The target is a response regulator transcription factor from Paenibacillus, possibly just one domain of it.

Target sequence: MKPNAKQEYNLTLREHQVLNLLVEGFNHREIANTLSISCHTSREYIARIYSKLHVSNRVQCVIKAIKINSENR

Our starting minibinder: PPRPGESPEERRRRERRELERFAREQKRRLRIRFREAAERREDPDRLASRIRKEIVRYLAREYPDSPDAERAASEILDRLDEYRRELRRRLQ

Here is the predicted structure of the unmutated complex.
Amino acid sequence: MKPNAKQEYNLTLREHQVLNLLVEGFNHREIANTLSISCHTSREYIARIYSKLHVSNRVQCVIKAIKINSENR
Amino acid sequence: PPRPGESPEERRRRERRELERFAREQKRRLRIRFREAAERREDPDRLASRIRKEIVRYLAREYPDSPDAERAASEILDRLDEYRRELRRRLQ
């Protein structure tokens, strides 16, 4: 049996926090404000998450994140 | 959902039409629902979160691996987030 999807994608704790906010519809500015980081850093996290999840946009990211959470119930 | 005897091309065209209609319907429902939320002063982030999960789960189940479903989701979610932010401003 392969590891669950979170282990396969190797997200850090901070990346997981950013992913959760993305799923809730927060844009990079709202994420920056919520986590007290710069907008630039917020965009860097988002880009890194997209790379690790192999997605190109937020919708694909949200779909994959919801799928992952369903599998890990 | 697939139909017996339908070619892949016929299926793609039918599903595209269905998804375009679905997106239009969902955007109209969002307008009404957020008007209600404003009157009731509901939490826009919680409301949007629930609706987003419903839309994504439905489309992923009924139209797996569909680029047209991803486009429909994008249209609906963009509108949802516009209403979420707008309501958030009004309630502050």

Every structure and outcome here is a prediction, with no experimental measurement behind it.

## Mutant 1: S49A

We begin on the binder's second helix, where Ser49 hydrogen-bonds to the target's Glu24. Per the model, S49A probably lowers affinity. Alanine has no hydroxyl for that bond, and binder Arg52 also loses its salt bridge to Glu24. A new bridge from binder Asp78 to target Arg58 apparently cannot compensate, so the starting design remains the current lead.

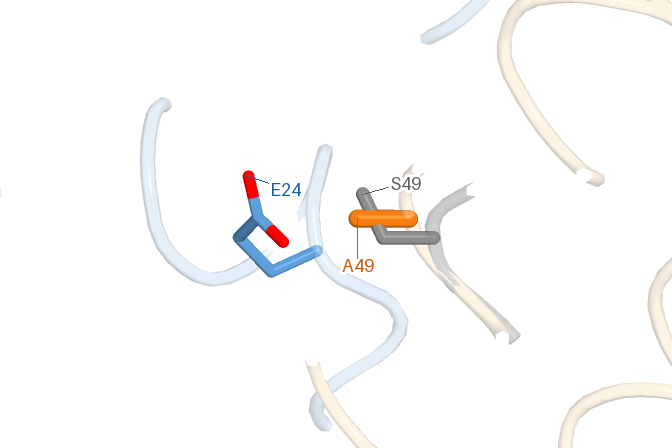
S49A beside Glu24, with the old side chain gray, the new one orange and the target blue. Only one of the repeated predictions is pictured each time, with dashes for its possible hydrogen bonds; the discussion ignores those that don't recur across predictions.

## Mutant 2: E70V, S74A, R84K

On the third helix, Glu70 grazes target Val59, Gln60 and Ile63, Ser74 rests against Val59, and Arg84 bonds to the target's Gly25 backbone and Glu30. Carrying these swaps, the binder is predicted to be far weaker than the current lead. No reliable pose emerges, and we cannot single out a cause.

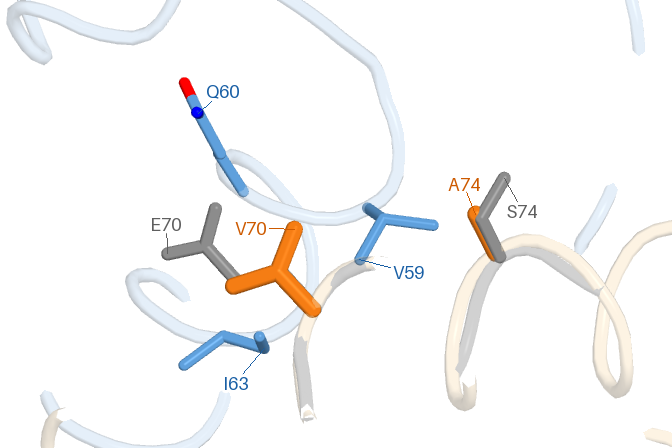
E70V and S74A, laid onto the earlier pose, with target Val59, Gln60 and Ile63.

## Mutant 3: D78N, R85Q, R88G

Along the same helix, Asp78 brushes target Arg58, Arg85 skims target Gly25, Asn27 and Glu30, and Arg88 salt-bridges Glu30. Following these swaps, modelled binding is much weaker, and the placement is uncertain. Glycine cannot keep the bridge and may loosen the helix, but three charges vanish together.

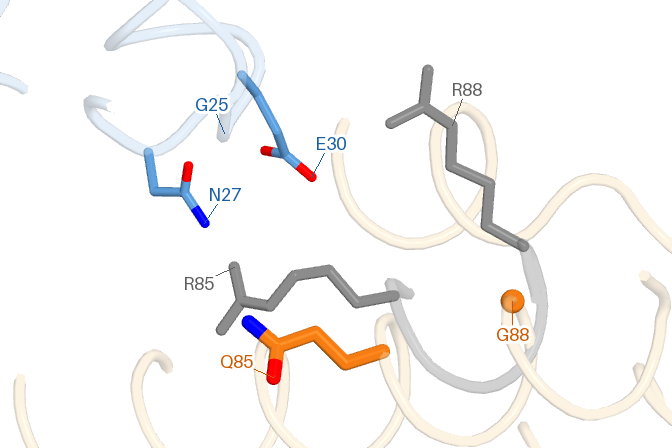
R85Q and R88G with target Gly25, Asn27 and Glu30.

## Mutant 4: R31E

Arg31, on the binder's first helix, makes no lasting target contact. With R31E in place, the binder is predicted to roughly match the current lead. Glutamate finds no partner on the target either, which probably explains why reversing the charge matters so little. We keep arginine.

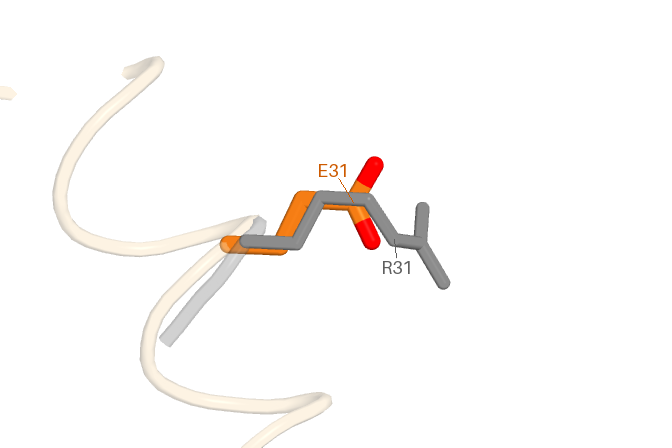
R31E, with no target residue near enough to draw.

## Mutant 5: R52Y, A73F, R88H

Arg52, on the second helix, hydrogen-bonds to the backbone of target Val23 and Glu24, salt-bridges Glu24 and leans on Val62. Binder Ala73 just reaches target Val59, and Arg88 pairs with Glu30. Per the model, these swaps probably lower affinity sharply. There is no dependable pose to inspect; lost salt bridges or crowding by the rings could contribute.

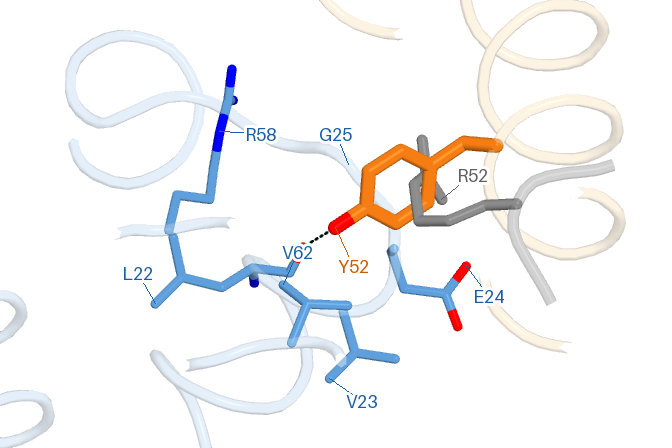
R52Y with target Leu22, Val23, Glu24, Gly25, Arg58 and Val62.

## Mutant 6: A73W, D81E, R84L

On the third helix, Ala73 lies near target Val59, Asp81 sits against target Gly25 and salt-bridges Arg58, and Arg84 holds Gly25 and Glu30. Carrying this trio, the binder is expected to be far weaker than the current lead. Its position is unresolved, so disrupted polar contacts and excess bulk are only guesses.

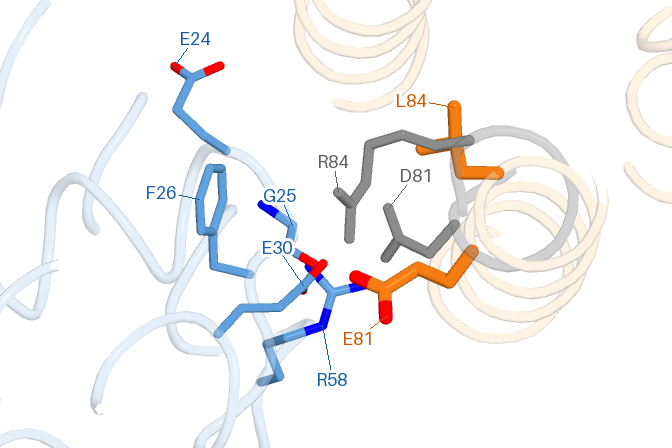
D81E and R84L, laid onto the earlier pose, near target Gly25, Glu30 and Arg58.

## Mutant 7: E70Y, D81Y, R85W

Here aromatics replace three charged binder residues: Glu70 and Arg85, both in light contact, and Asp81, the partner of target Arg58. Following these swaps, computed binding is much weaker. The model settles on no clear pose. Tyrosine cannot supply Asp81's negative charge, which may be part of the cost.

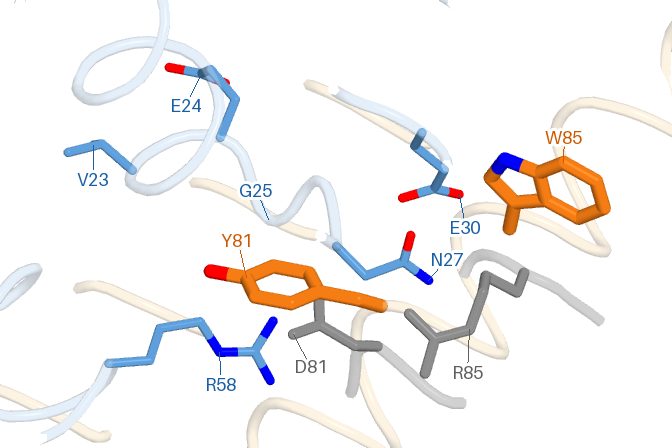
D81Y and R85W near target Gly25, Asn27, Glu30 and Arg58.

## Mutant 8: K53G, E70A, R84H

Lys53, on the second helix, grazes target Glu24 and Ile66. Binder Glu70 skims the patch around target Val59, while Arg84 bonds to Gly25 and Glu30. With these swaps in place, the binder is predicted to fall far behind the current lead. Lacking a trustworthy pose, we can only suspect glycine's flexibility or histidine's shorter reach.

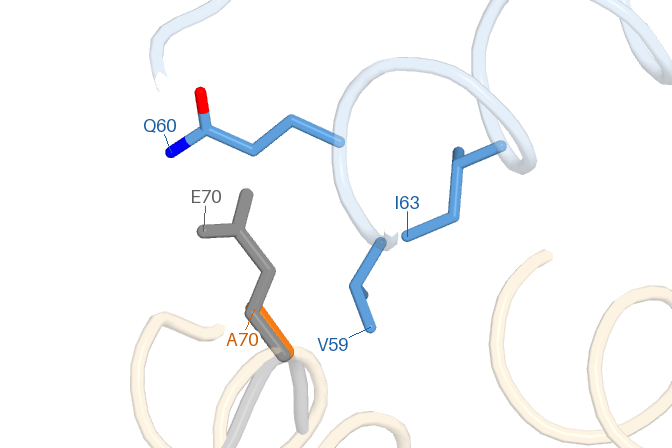
E70A, laid onto the earlier pose, with target Val59, Gln60 and Ile63.

## Mutant 9: D81Q

Now binder Asp81, which touches target Gly25 and pairs with Arg58, changes alone. Per the model, D81Q probably lowers affinity. The new contacts are uncertain, but neutral glutamine cannot form a salt bridge, suggesting that a short acid suits this spot. The starting design is still the current lead.

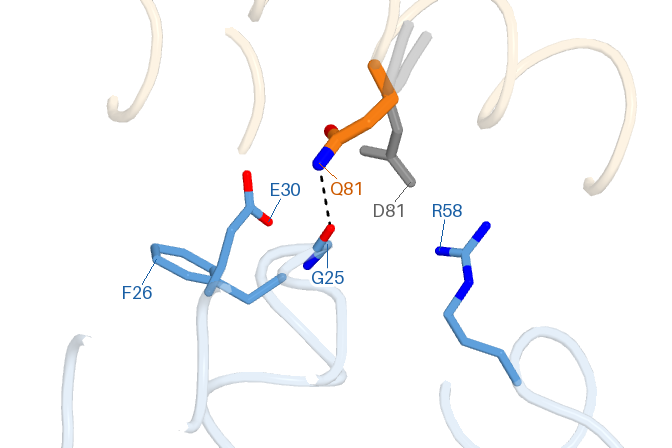
D81Q with target Gly25, Phe26, Glu30 and Arg58.

## Mutant 10: R52L, L59A, A73L

Binder Arg52 bonds to target Val23 and Glu24, but sits close to the target's likewise positive Arg58. Binder Leu59, also on the second helix, has no stable target contact, and Ala73 hardly reaches target Val59. Carrying these swaps, the binder is predicted to be stronger than the current lead, so all three go forward.

Leu73 now nestles against target Val59 and Ile63, while Leu52 makes only glancing contacts. Binder Arg57 and Arg85 gain packing against target Ile66 and Asn27, respectively. More hydrophobic burial and less charge repulsion plausibly outweigh the lost bonds, though we cannot divide the credit.

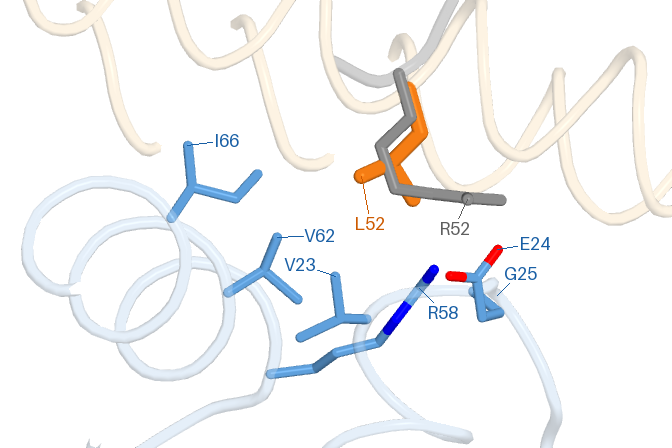
R52L with target Val23, Glu24, Gly25, Arg58, Val62 and Ile66.

## Mutant 11: V56A

Val56, on the second helix, presses against target Ile63 and Ile66. Following V56A, the binder is predicted to bind far more weakly. Alanine scarcely reaches that patch, and binder Arg85 loses its packing against target Asn27. Removing two methyl groups likely leaves a gap in the hydrophobic contact.

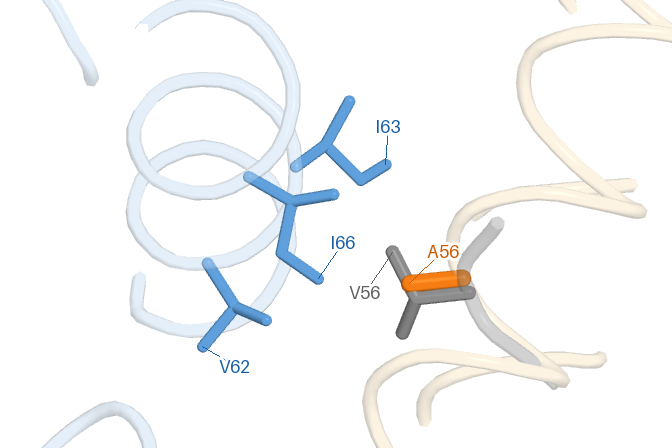
V56A with target Val62, Ile63 and Ile66.

## Mutant 12: R84K

Back on the third helix, Arg84 hydrogen-bonds to the target's Gly25 backbone and salt-bridges Glu30. With R84K in place, the binder appears in the model to outbind the current lead, and we keep the swap.

Lysine preserves both interactions, while binder Arg85 loses contacts with target Asn27 and Glu30, so the contacts do not explain the gain. Notice that mutant 2 also contains R84K: a group's result need not hold for each member.

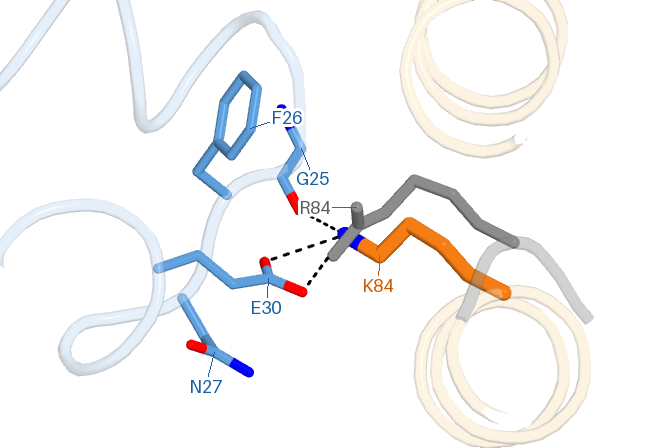
R84K with target Gly25, Phe26, Asn27 and Glu30.

## Mutant 13: L77W

Leu77, on the third helix, only brushes target Arg58 and Val59. Per the model, L77W probably boosts affinity, and this mutant becomes the current lead. Tryptophan spreads across target Gly25, Arg58, Val59 and Val62, and binder Asp78 gains a salt bridge to Arg58. The broad ring likely fills space between the target's loop and helix that leucine leaves open.

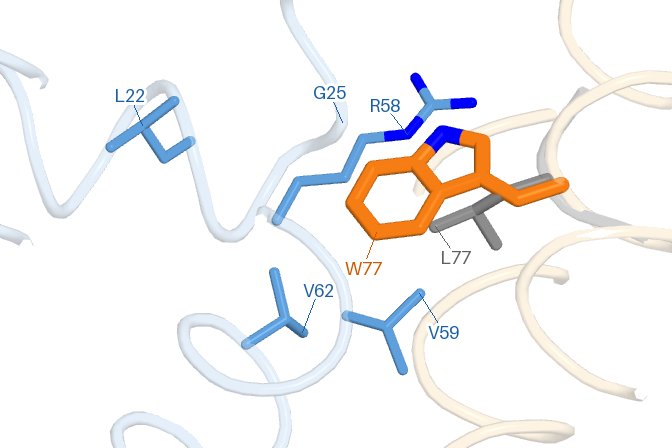
L77W with target Leu22, Gly25, Arg58, Val59 and Val62.

## Mutant 14: S49A

In the current lead, Ser49 both hydrogen-bonds to target Glu24 and lies against it. Carrying S49A, the binder is expected to be weaker. Alanine keeps the packing but loses the bond, which points to the hydroxyl more cleanly than mutant 1 does.

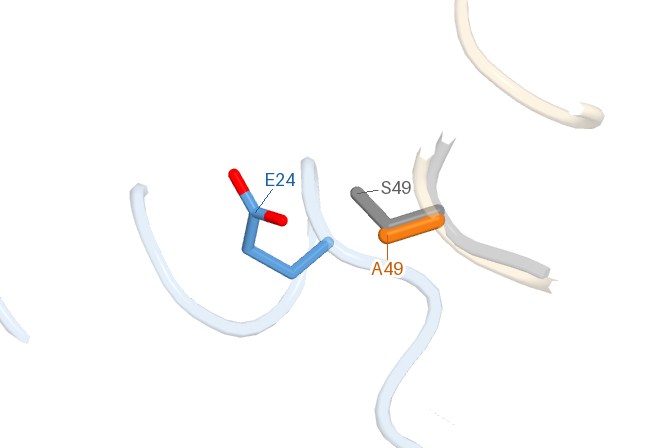
S49A with target Glu24.

## Mutant 15: L47V

Leu47 is on the binder's second helix, without any persistent target contact. Following L47V, predicted binding is about as strong as before. Valine also stays out of the interface, so the smaller hydrophobic side chain seems tolerated. Leucine stays.

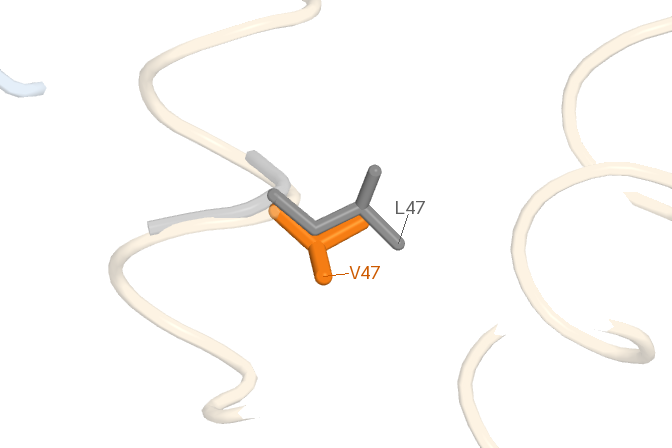
L47V, with no target residue close enough to show.

## Mutant 16: V56A

Binder Val56 now fits against target Val62, Ile63 and Ile66. With V56A in place, the binder is computed to underperform the current lead by a wide margin. Only faint contacts with Val62 and Ile66 remain. The binder's added tryptophan apparently cannot make up for this packing.

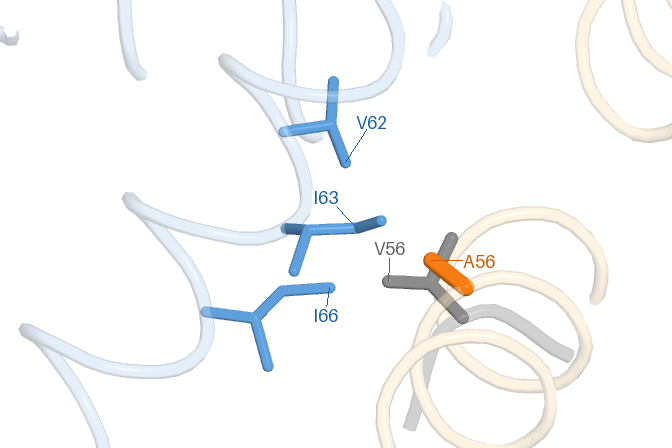
V56A beside target Val62, Ile63 and Ile66.

## Mutant 17: D45F, E70D, K84M

Asp45, on the second helix, rests on target Phe26, near the like-charged Glu30. Binder Glu70 now lies against target Val59 and hydrogen-bonds to Gln60, and Lys84 holds Gly25 and Glu30. Per the model, these swaps probably cut affinity steeply. No convincing pose results. Methionine cannot replace lysine's charge, and aspartate may fall short of Gln60, but neither effect is isolated.

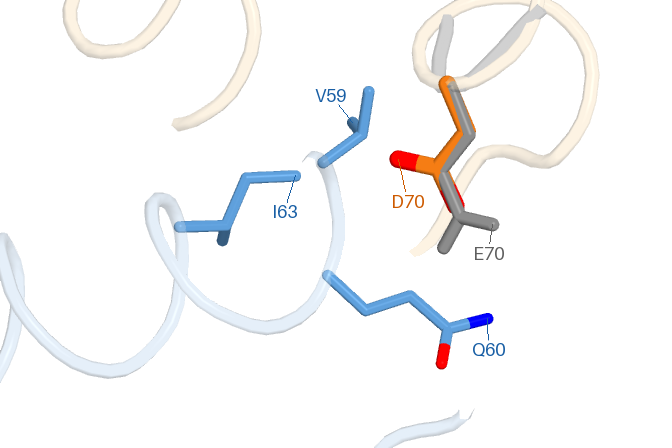
E70D, laid onto the earlier pose, with target Val59, Gln60 and Ile63.

## Mutant 18: S49D

We return to binder Ser49, the hydrogen-bond partner of target Glu24. Carrying S49D, the binder is predicted to be far weaker than the current lead. It cannot be placed reliably, but an acid facing Glu24 would likely add repulsion to the lost bond, consistent with a larger penalty than alanine's.

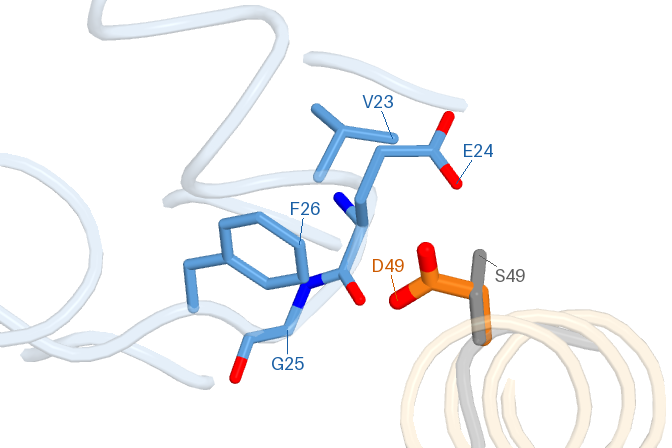
S49D, laid onto the earlier pose, with target Val23, Glu24, Gly25 and Phe26.

## What the target wants

The best design is mutant 13, which carries R52L, L59A, A73L, L77W and R84K and is predicted to bind far better than the start.

Its sequence: PPRPGESPEERRRRERRELERFAREQKRRLRIRFREAAERREDPDRLASRILKEIVRYAAREYPDSPDAERALSEIWDRLDEYKRELRRRLQ

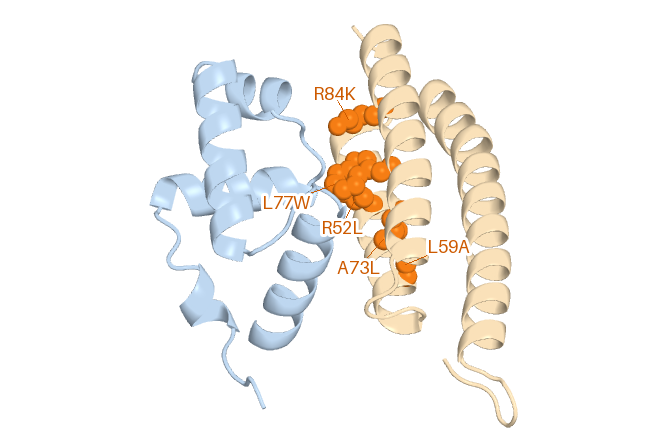
The final complex, target pale blue and binder pale orange, with side chains changed from the start as orange spheres.

The predictions favor a well-filled hydrophobic center: binder Val56 against target Val62, Ile63 and Ile66, and a broad aromatic at 77 spanning target Gly25 to Val62. Leucine at 73 adds packing on target Val59 and Ile63, though its benefit appears only alongside R52L and L59A.

Around that center, they favor matched polar partners: a small hydroxyl at 49 for target Glu24, aspartate at 81 for target Arg58, and lysine at 84 for target Gly25 and Glu30. Binder Lys53, Glu70, Asp78 and Arg88 add polar contacts, none tested alone.

They argue against shrinking Val56, removing the hydroxyl or adding an acid at 49, and neutralizing Asp81. Be wary, too, of changing several polar contacts at once: every such mutant here is predicted to bind far more weakly.